The starting design is an antibody Fv set against a DUF7344 domain-containing protein from Halomicroarcula laminariae. Its heavy chain spans a target helix and the strands and turn that follow, while its light chain covers a neighbouring loop and helical surface.

Target: MTDQAIGYGPLFSVLAHPRRRALVVLLAIAPEGSLDLATAAHVLAVLEDGSGVSTKQVRNVRTSLKRSHQAPLQTADIVEYGTSRLERGPRFGAAVRAIAHAAEKPQTQQ

Starting design: VH: QVQLVQSGAEVKKPGSSVKVSCKASGYTDTDGKVNWVRQAPGQGLEWMGRVIPKDGTTDYAEKFKKRVTITADKSTSTAYMELSSLRSEDTAVYYCARRNVGGGYREYWGQGTLVTVSS VL: EIVLTQSPDFQSVTPKEKVTITCSANSAVDQMYWYQQKPDQSPKLWVHGTSKLASGVPSRFSGSGSGTDFTLTINSLEAEDAATYYCHHYSYGSRTFGGGTKVEIK

All structures and statements about binding here are computed predictions, untested by experiment. Numbering runs sequentially along each chain; binder residues are marked heavy or light, and the rest are the target's.

Heavy Lys33, heavy Arg50 and light Arg95 form salt bridges with Asp77. Heavy Asp31, Ile52 and Lys54 meet the helix bearing Lys66, Gln70 and Gln74. Heavy Val101 lies across the strands, heavy Asp29 reaches the turn at Gly82 and Thr83, and light Tyr33 and Tyr90 rest on Pro90. Each trial alters the best design so far, called the parent.

In trial 1, heavy Asp29Leu/Gly102Arg is predicted to weaken binding greatly. Heavy Asp29 hydrogen-bonds to Thr83, which a leucine side chain cannot do, and arginine adds bulk where the backbone of heavy Gly102 meets Glu87. Either could matter, but the variant has no reliable pose to inspect.

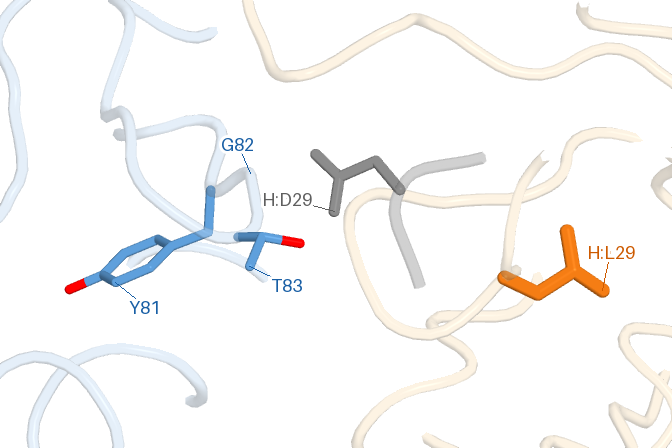
Heavy Asp29Leu laid onto the parent's pose near Gly82 and Thr83, with the old side chain gray, the new one orange and target residues blue. Throughout, dashed lines are the polar contacts of just the one model drawn; the description keeps to bonds found in a majority of the models.

Trial 2, heavy Lys54Arg with light Gln31Phe/Arg95Phe, gives far weaker predicted binding. In the parent, heavy Lys54 hydrogen-bonds to Gln70, light Gln31 grazes Pro90, and light Arg95 pairs with Asp77. Losing that charge pair is a plausible cause, although the new complex is too uncertain to tell.

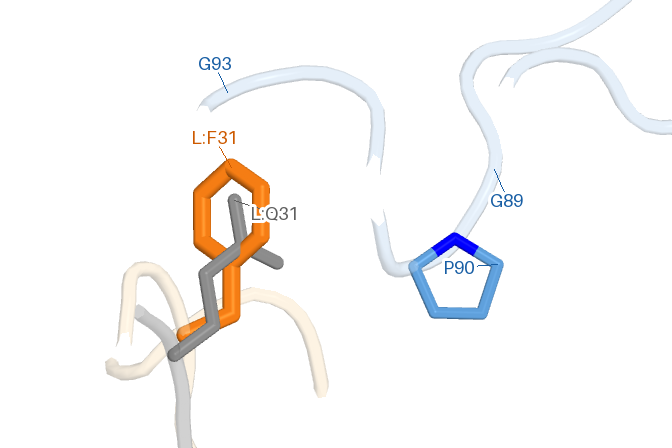
Light Gln31Phe laid onto the parent's pose, with Pro90 and Gly93.

Light Tyr90Thr, in trial 3, is predicted to weaken binding. Aromatic faces pack well against proline, and threonine may be too small to replace the ring on Pro90 in this parent. No dependable pose emerges to confirm this.

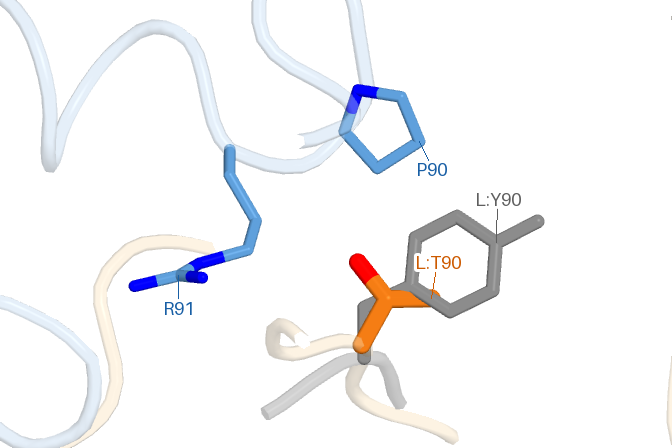
Light Tyr90Thr with Pro90 and Arg91.

Trial 4 combines heavy Ile52Gln/Asp55Arg with light Gln31Leu and is predicted to be severely damaging. Of the replaced residues, only heavy Ile52 makes substantial contact, against Gln74. Its loss is therefore a suspect, but the variant cannot be placed with confidence.

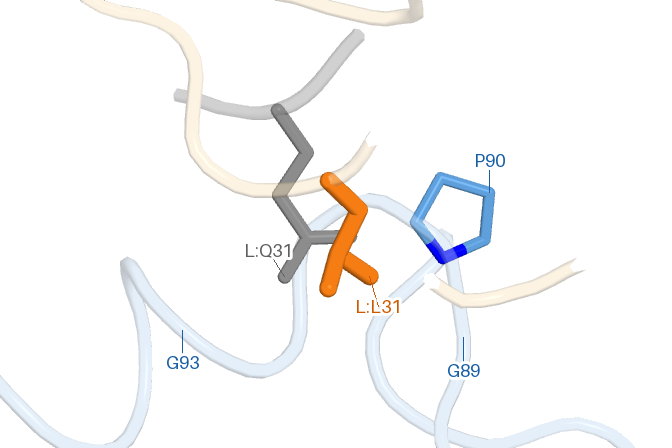
Light Gln31Leu with Gly89, Pro90 and Gly93.

In trial 5, light Tyr33Phe is predicted to be tolerated, without gain, and is not kept. The ring still lies on Pro90, suggesting that the hydroxyl is dispensable. Elsewhere, light Tyr92 gains contact with Ala76, while heavy Arg50 loses its bridge to Asp77.

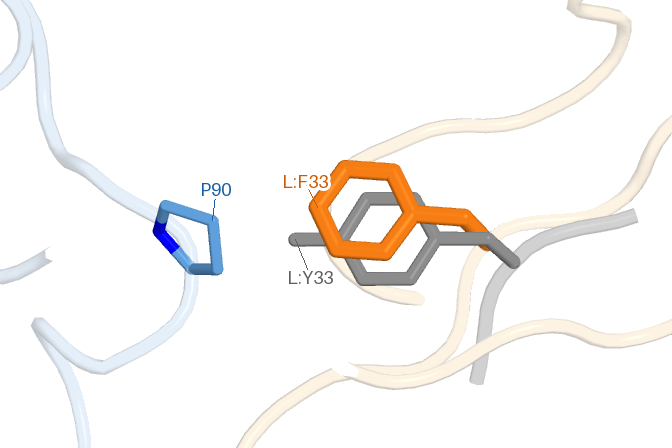
Light Tyr33Phe with Pro90.

Heavy Asp55Phe, in trial 6, is predicted to strengthen binding. The aspartate only skims Ala71, whereas phenylalanine packs against both Gln70 and Ala71. The benefit probably comes from covering the alanine methyl and the nonpolar stem of the glutamine. This design becomes the parent.

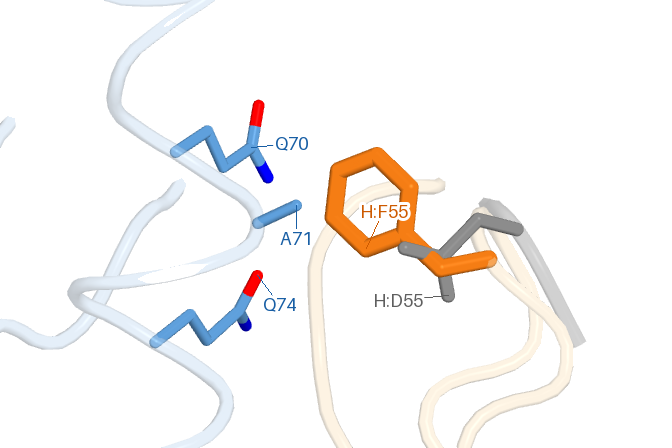
Heavy Asp55Phe with Gln70, Ala71 and Gln74.

With heavy Arg50Ile and light Tyr92Asp in trial 7, predicted binding is much weaker. Isoleucine gives up the arginine's bonds to Asp77 and the Thr75 backbone. Light Asp92 trades ring packing on Pro10 for a salt bridge with Arg91, which apparently cannot repay the combined losses.

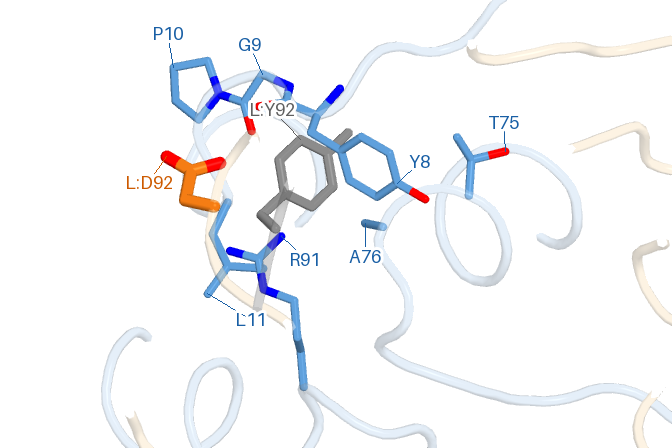
Light Tyr92Asp with Pro10, Ala76 and Arg91.

Trial 8, heavy Asp31Ser/Val101Ser with light Ser91Gly, is predicted to be damaging. Heavy Ser31 retains a backbone hydrogen bond to Gln74 but loses the aspartate's links to Lys66 and Gln70. Heavy Ser101 hardly reaches the strands that valine covers. Light position 91 stays marginal, so the heavy changes are the likelier causes.

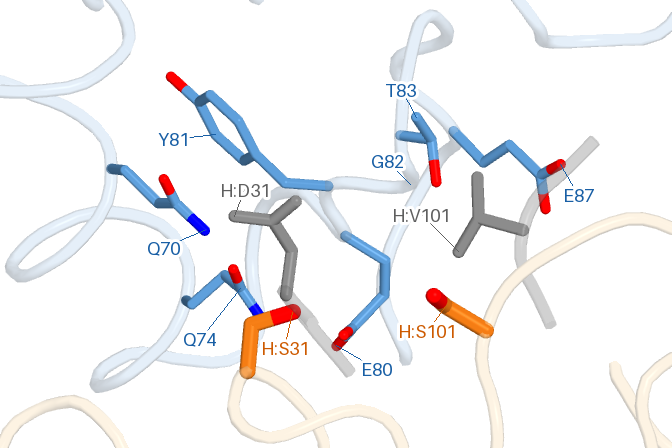
Heavy Asp31Ser/Val101Ser with Gln70, Gln74, Tyr81 and Gly82.

In trial 9, heavy Lys54Arg/Gly102Leu with light Asp30Gly is predicted to weaken binding sharply. The binder adopts a different pose, with heavy Arg54 near the like-charged Arg88 and heavy Leu102 lacking steady contact. The salt bridges from light Asp30 to Arg91 and Arg97 are gone. Which change drives the move is unclear.

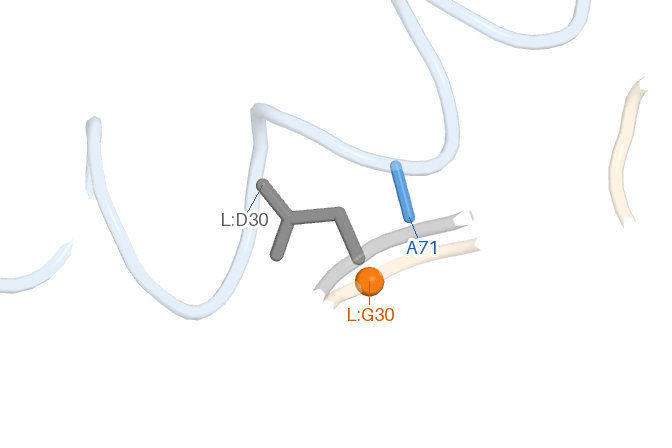
Light Asp30Gly near Ala71, with the parent laid onto the new pose.

Trial 10, heavy Phe55Ala/Gly102Ser with light Arg95His, yields weaker predicted binding. Heavy Ala55 no longer covers Gln70, light His95 does not hold Asp77, and heavy Asp31 loses its bonds to the helix as the pose shifts. Heavy Ser102 does hydrogen-bond to the backbone of Thr83, Ser84 and Arg85, but any benefit seems outweighed.

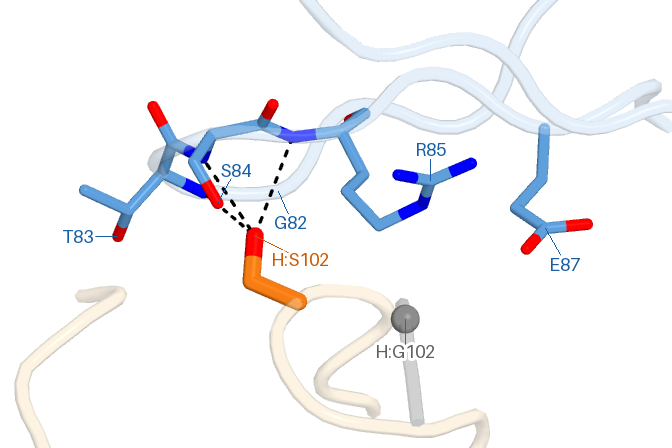
Heavy Gly102Ser with Thr83, Ser84 and Arg85.

Trial 11 pairs heavy Gly102Asp with light Tyr90Thr and is predicted to be advantageous. In place of glycine's backbone bond to Glu87, heavy Asp102 bonds to the backbone from Thr83 to Arg85 and to the Thr83 and Ser84 side chains. A carboxylate suits such a turn, accepting hydrogen bonds from amides and hydroxyls alike. Light Thr90 maintains contact with Pro90. Since that change is unfavorable alone in an earlier parent, the aspartate probably supplies the gain. Both are carried forward.

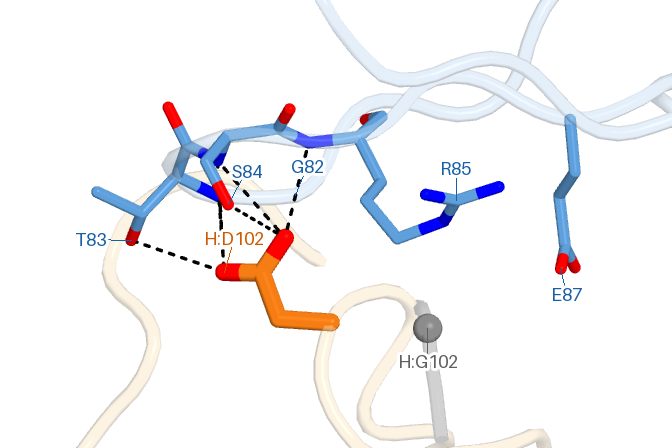
Heavy Gly102Asp with Thr83, Ser84 and Arg85.

Heavy Gly32Arg, in trial 12, is predicted to be highly damaging. Where glycine scarcely meets the target, arginine hydrogen-bonds to the Tyr81 backbone, but adjacent heavy Asp31 loses its packing on Tyr81 and Gly82. The added bulk may disturb a closely fitted loop.

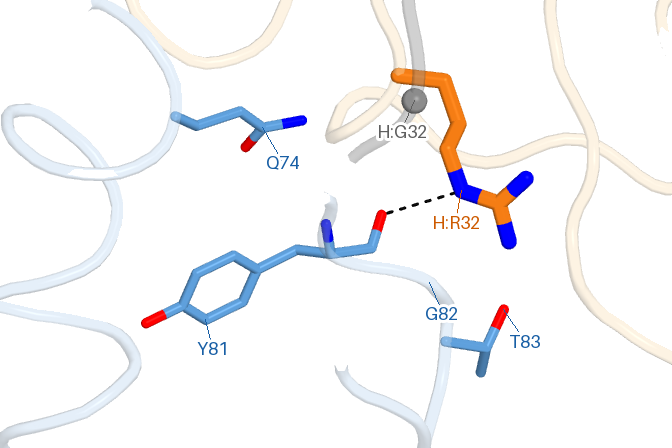
Heavy Gly32Arg with Gln74, Tyr81 and Gly82.

In trial 13, heavy Tyr27Trp leaves predicted binding about the same, and the parent stands. The tyrosine's hydrogen bond to Thr83 disappears with nothing in its place, so it seems to contribute little.

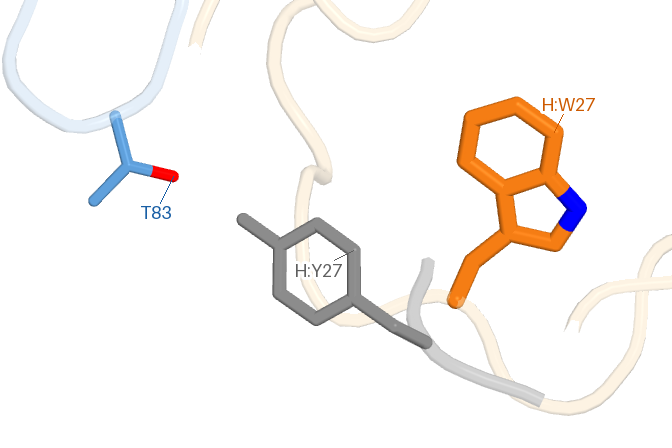
Heavy Tyr27Trp with Thr83.

Trial 14, heavy Ile52Asn/Val101Leu, is predicted to weaken binding greatly. Asparagine puts a polar group where isoleucine packs on Gln74, and leucine lengthens the side chain fitted against Tyr81, Arg85 and Glu87. Either might spoil the fit, though no trustworthy pose shows how.

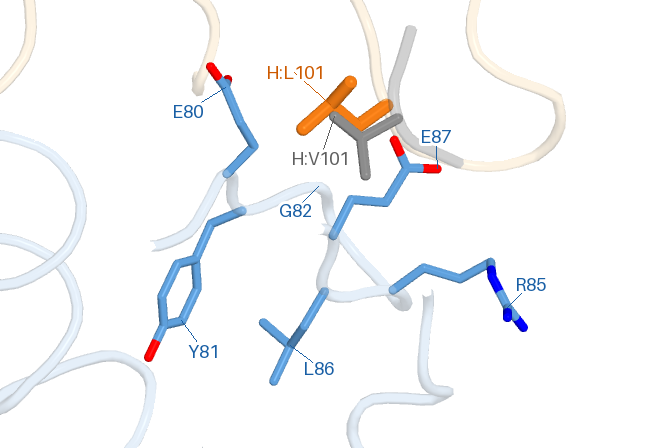
Heavy Val101Leu with Tyr81, Arg85 and Glu87.

With heavy Asp29Tyr/Lys54Asn in trial 15, predicted binding is far weaker. Heavy Asp29 is marginal in this parent, and tyrosine finds no lasting contact there. Heavy Asn54 removes a like charge near Lys66 but loses the bond to Gln70, and heavy Asp31 also sheds contacts. Lysine's reach may be worth its electrostatic cost.

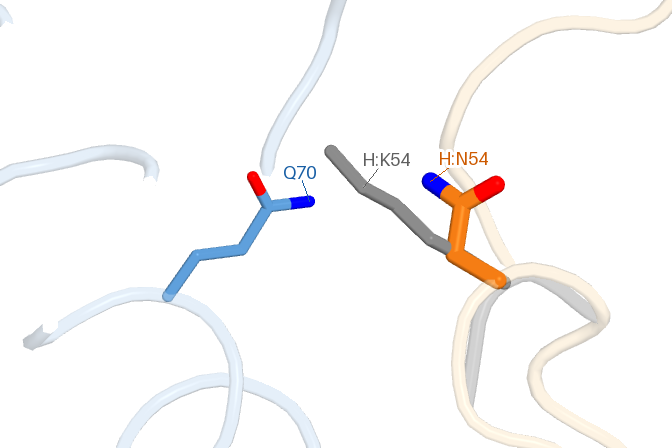
Heavy Lys54Asn with Gln70.

Trial 16, heavy Lys33Asp with light Gln31Met/Gly93Arg, is predicted to strengthen binding. The pose shifts, and heavy Arg99 takes over the Glu80 salt bridge from heavy Lys33. Heavy Asp33 hydrogen-bonds to Gln74, despite lying near the like-charged Asp77. Light Met31 lays a flexible, nonpolar chain on Pro90, where glutamine only brushes Arg88. Light Arg93 loses glycine's backbone bond to Pro90 and has no steady partner. The gain cannot be assigned to one change, and all three enter the parent.

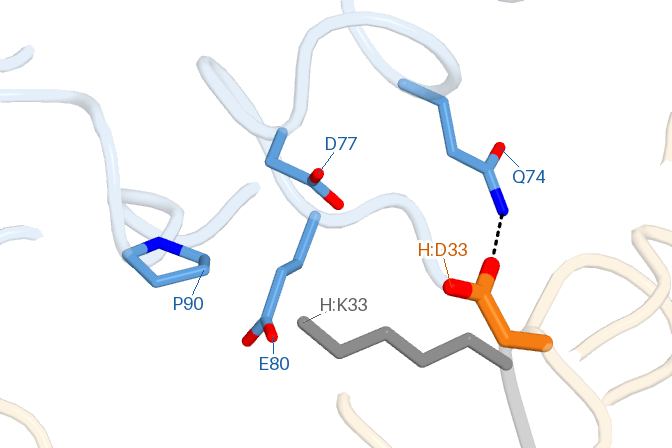
Heavy Lys33Asp with Gln74, Asp77 and Glu80.

In trial 17, heavy Thr28Arg with light Tyr33Val is predicted to be damaging. Heavy position 28 makes no stable contact before or after, whereas light Val33 loses the ring's packing on Pro90. The bridge from light Lys52 to Glu87 also goes. With phenylalanine tolerated earlier, this suggests that light position 33 needs a ring.

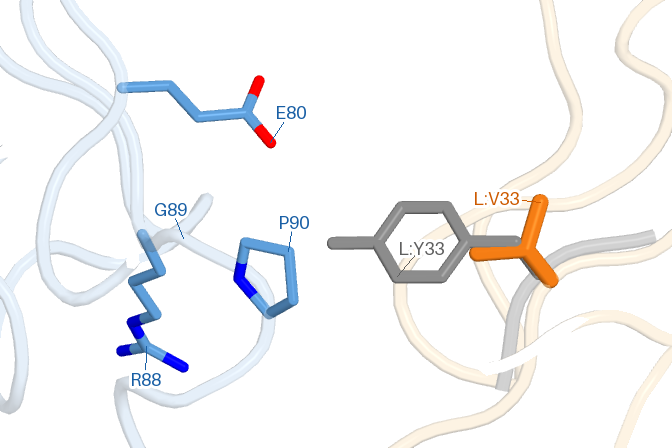
Light Tyr33Val with Glu80, Arg88 and Pro90.

Heavy Arg50Lys, in trial 18, makes predicted binding much weaker. Lysine preserves the Asp77 salt bridge, but its hydrogen bond moves from the backbone of Thr75 to that of Gln74. Heavy Val101 also loses contact with Glu80, and light Met31 with Pro90. Charge alone appears insufficient: arginine's longer reach and broad guanidinium group may set how the binder sits.

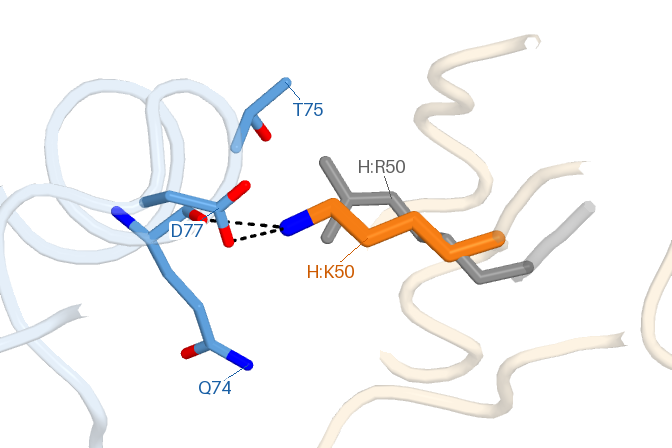
Heavy Arg50Lys with Gln74, Thr75 and Asp77.

The best design is that of trial 16, carrying heavy Lys33Asp/Asp55Phe/Gly102Asp and light Gln31Met/Tyr90Thr/Gly93Arg. Its interface is modelled with confidence, and its predicted binding is far stronger than that of the starting design.

Final design: VH: QVQLVQSGAEVKKPGSSVKVSCKASGYTDTDGDVNWVRQAPGQGLEWMGRVIPKFGTTDYAEKFKKRVTITADKSTSTAYMELSSLRSEDTAVYYCARRNVDGGYREYWGQGTLVTVSS VL: EIVLTQSPDFQSVTPKEKVTITCSANSAVDMMYWYQQKPDQSPKLWVHGTSKLASGVPSRFSGSGSGTDFTLTINSLEAEDAATYYCHHTSYRSRTFGGGTKVEIK

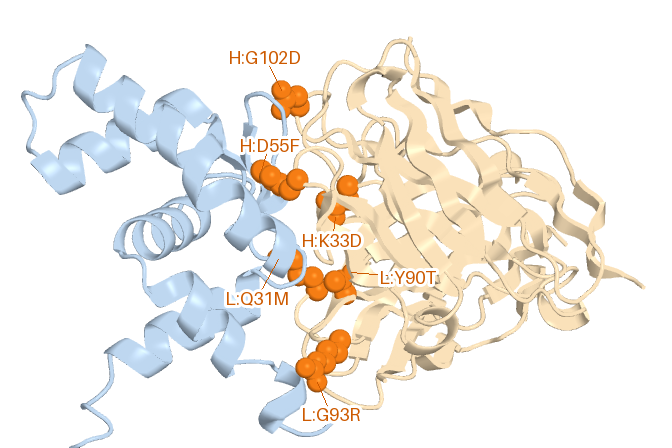
The final complex, with the target pale blue, the binder pale orange and side chains that differ from the start as orange spheres.

Against this target, the predictions favor arginines at heavy 50 and light 95 facing Asp77, and an aspartate at heavy 102 to engage the turn from Thr83 to Arg85. Along the helix they favor nonpolar packing by heavy Phe55 and Ile52, beside polar bonds from heavy Asp31 and Lys54. The strands suit a compact valine at heavy 101 and a positive partner for Glu80, here heavy Arg99. Pro90 suits an aromatic ring at light 33, with light Met31 alongside. The evidence is most direct at heavy 50 and 55, while most other preferences are inferred from combined changes.

The predictions argue against replacing heavy Arg50, even with lysine, and against bulky side chains at heavy 32 and probably heavy 102. They also discourage trading away established packing or the Asp77 salt bridges for a new polar contact, which need not improve the interface as a whole.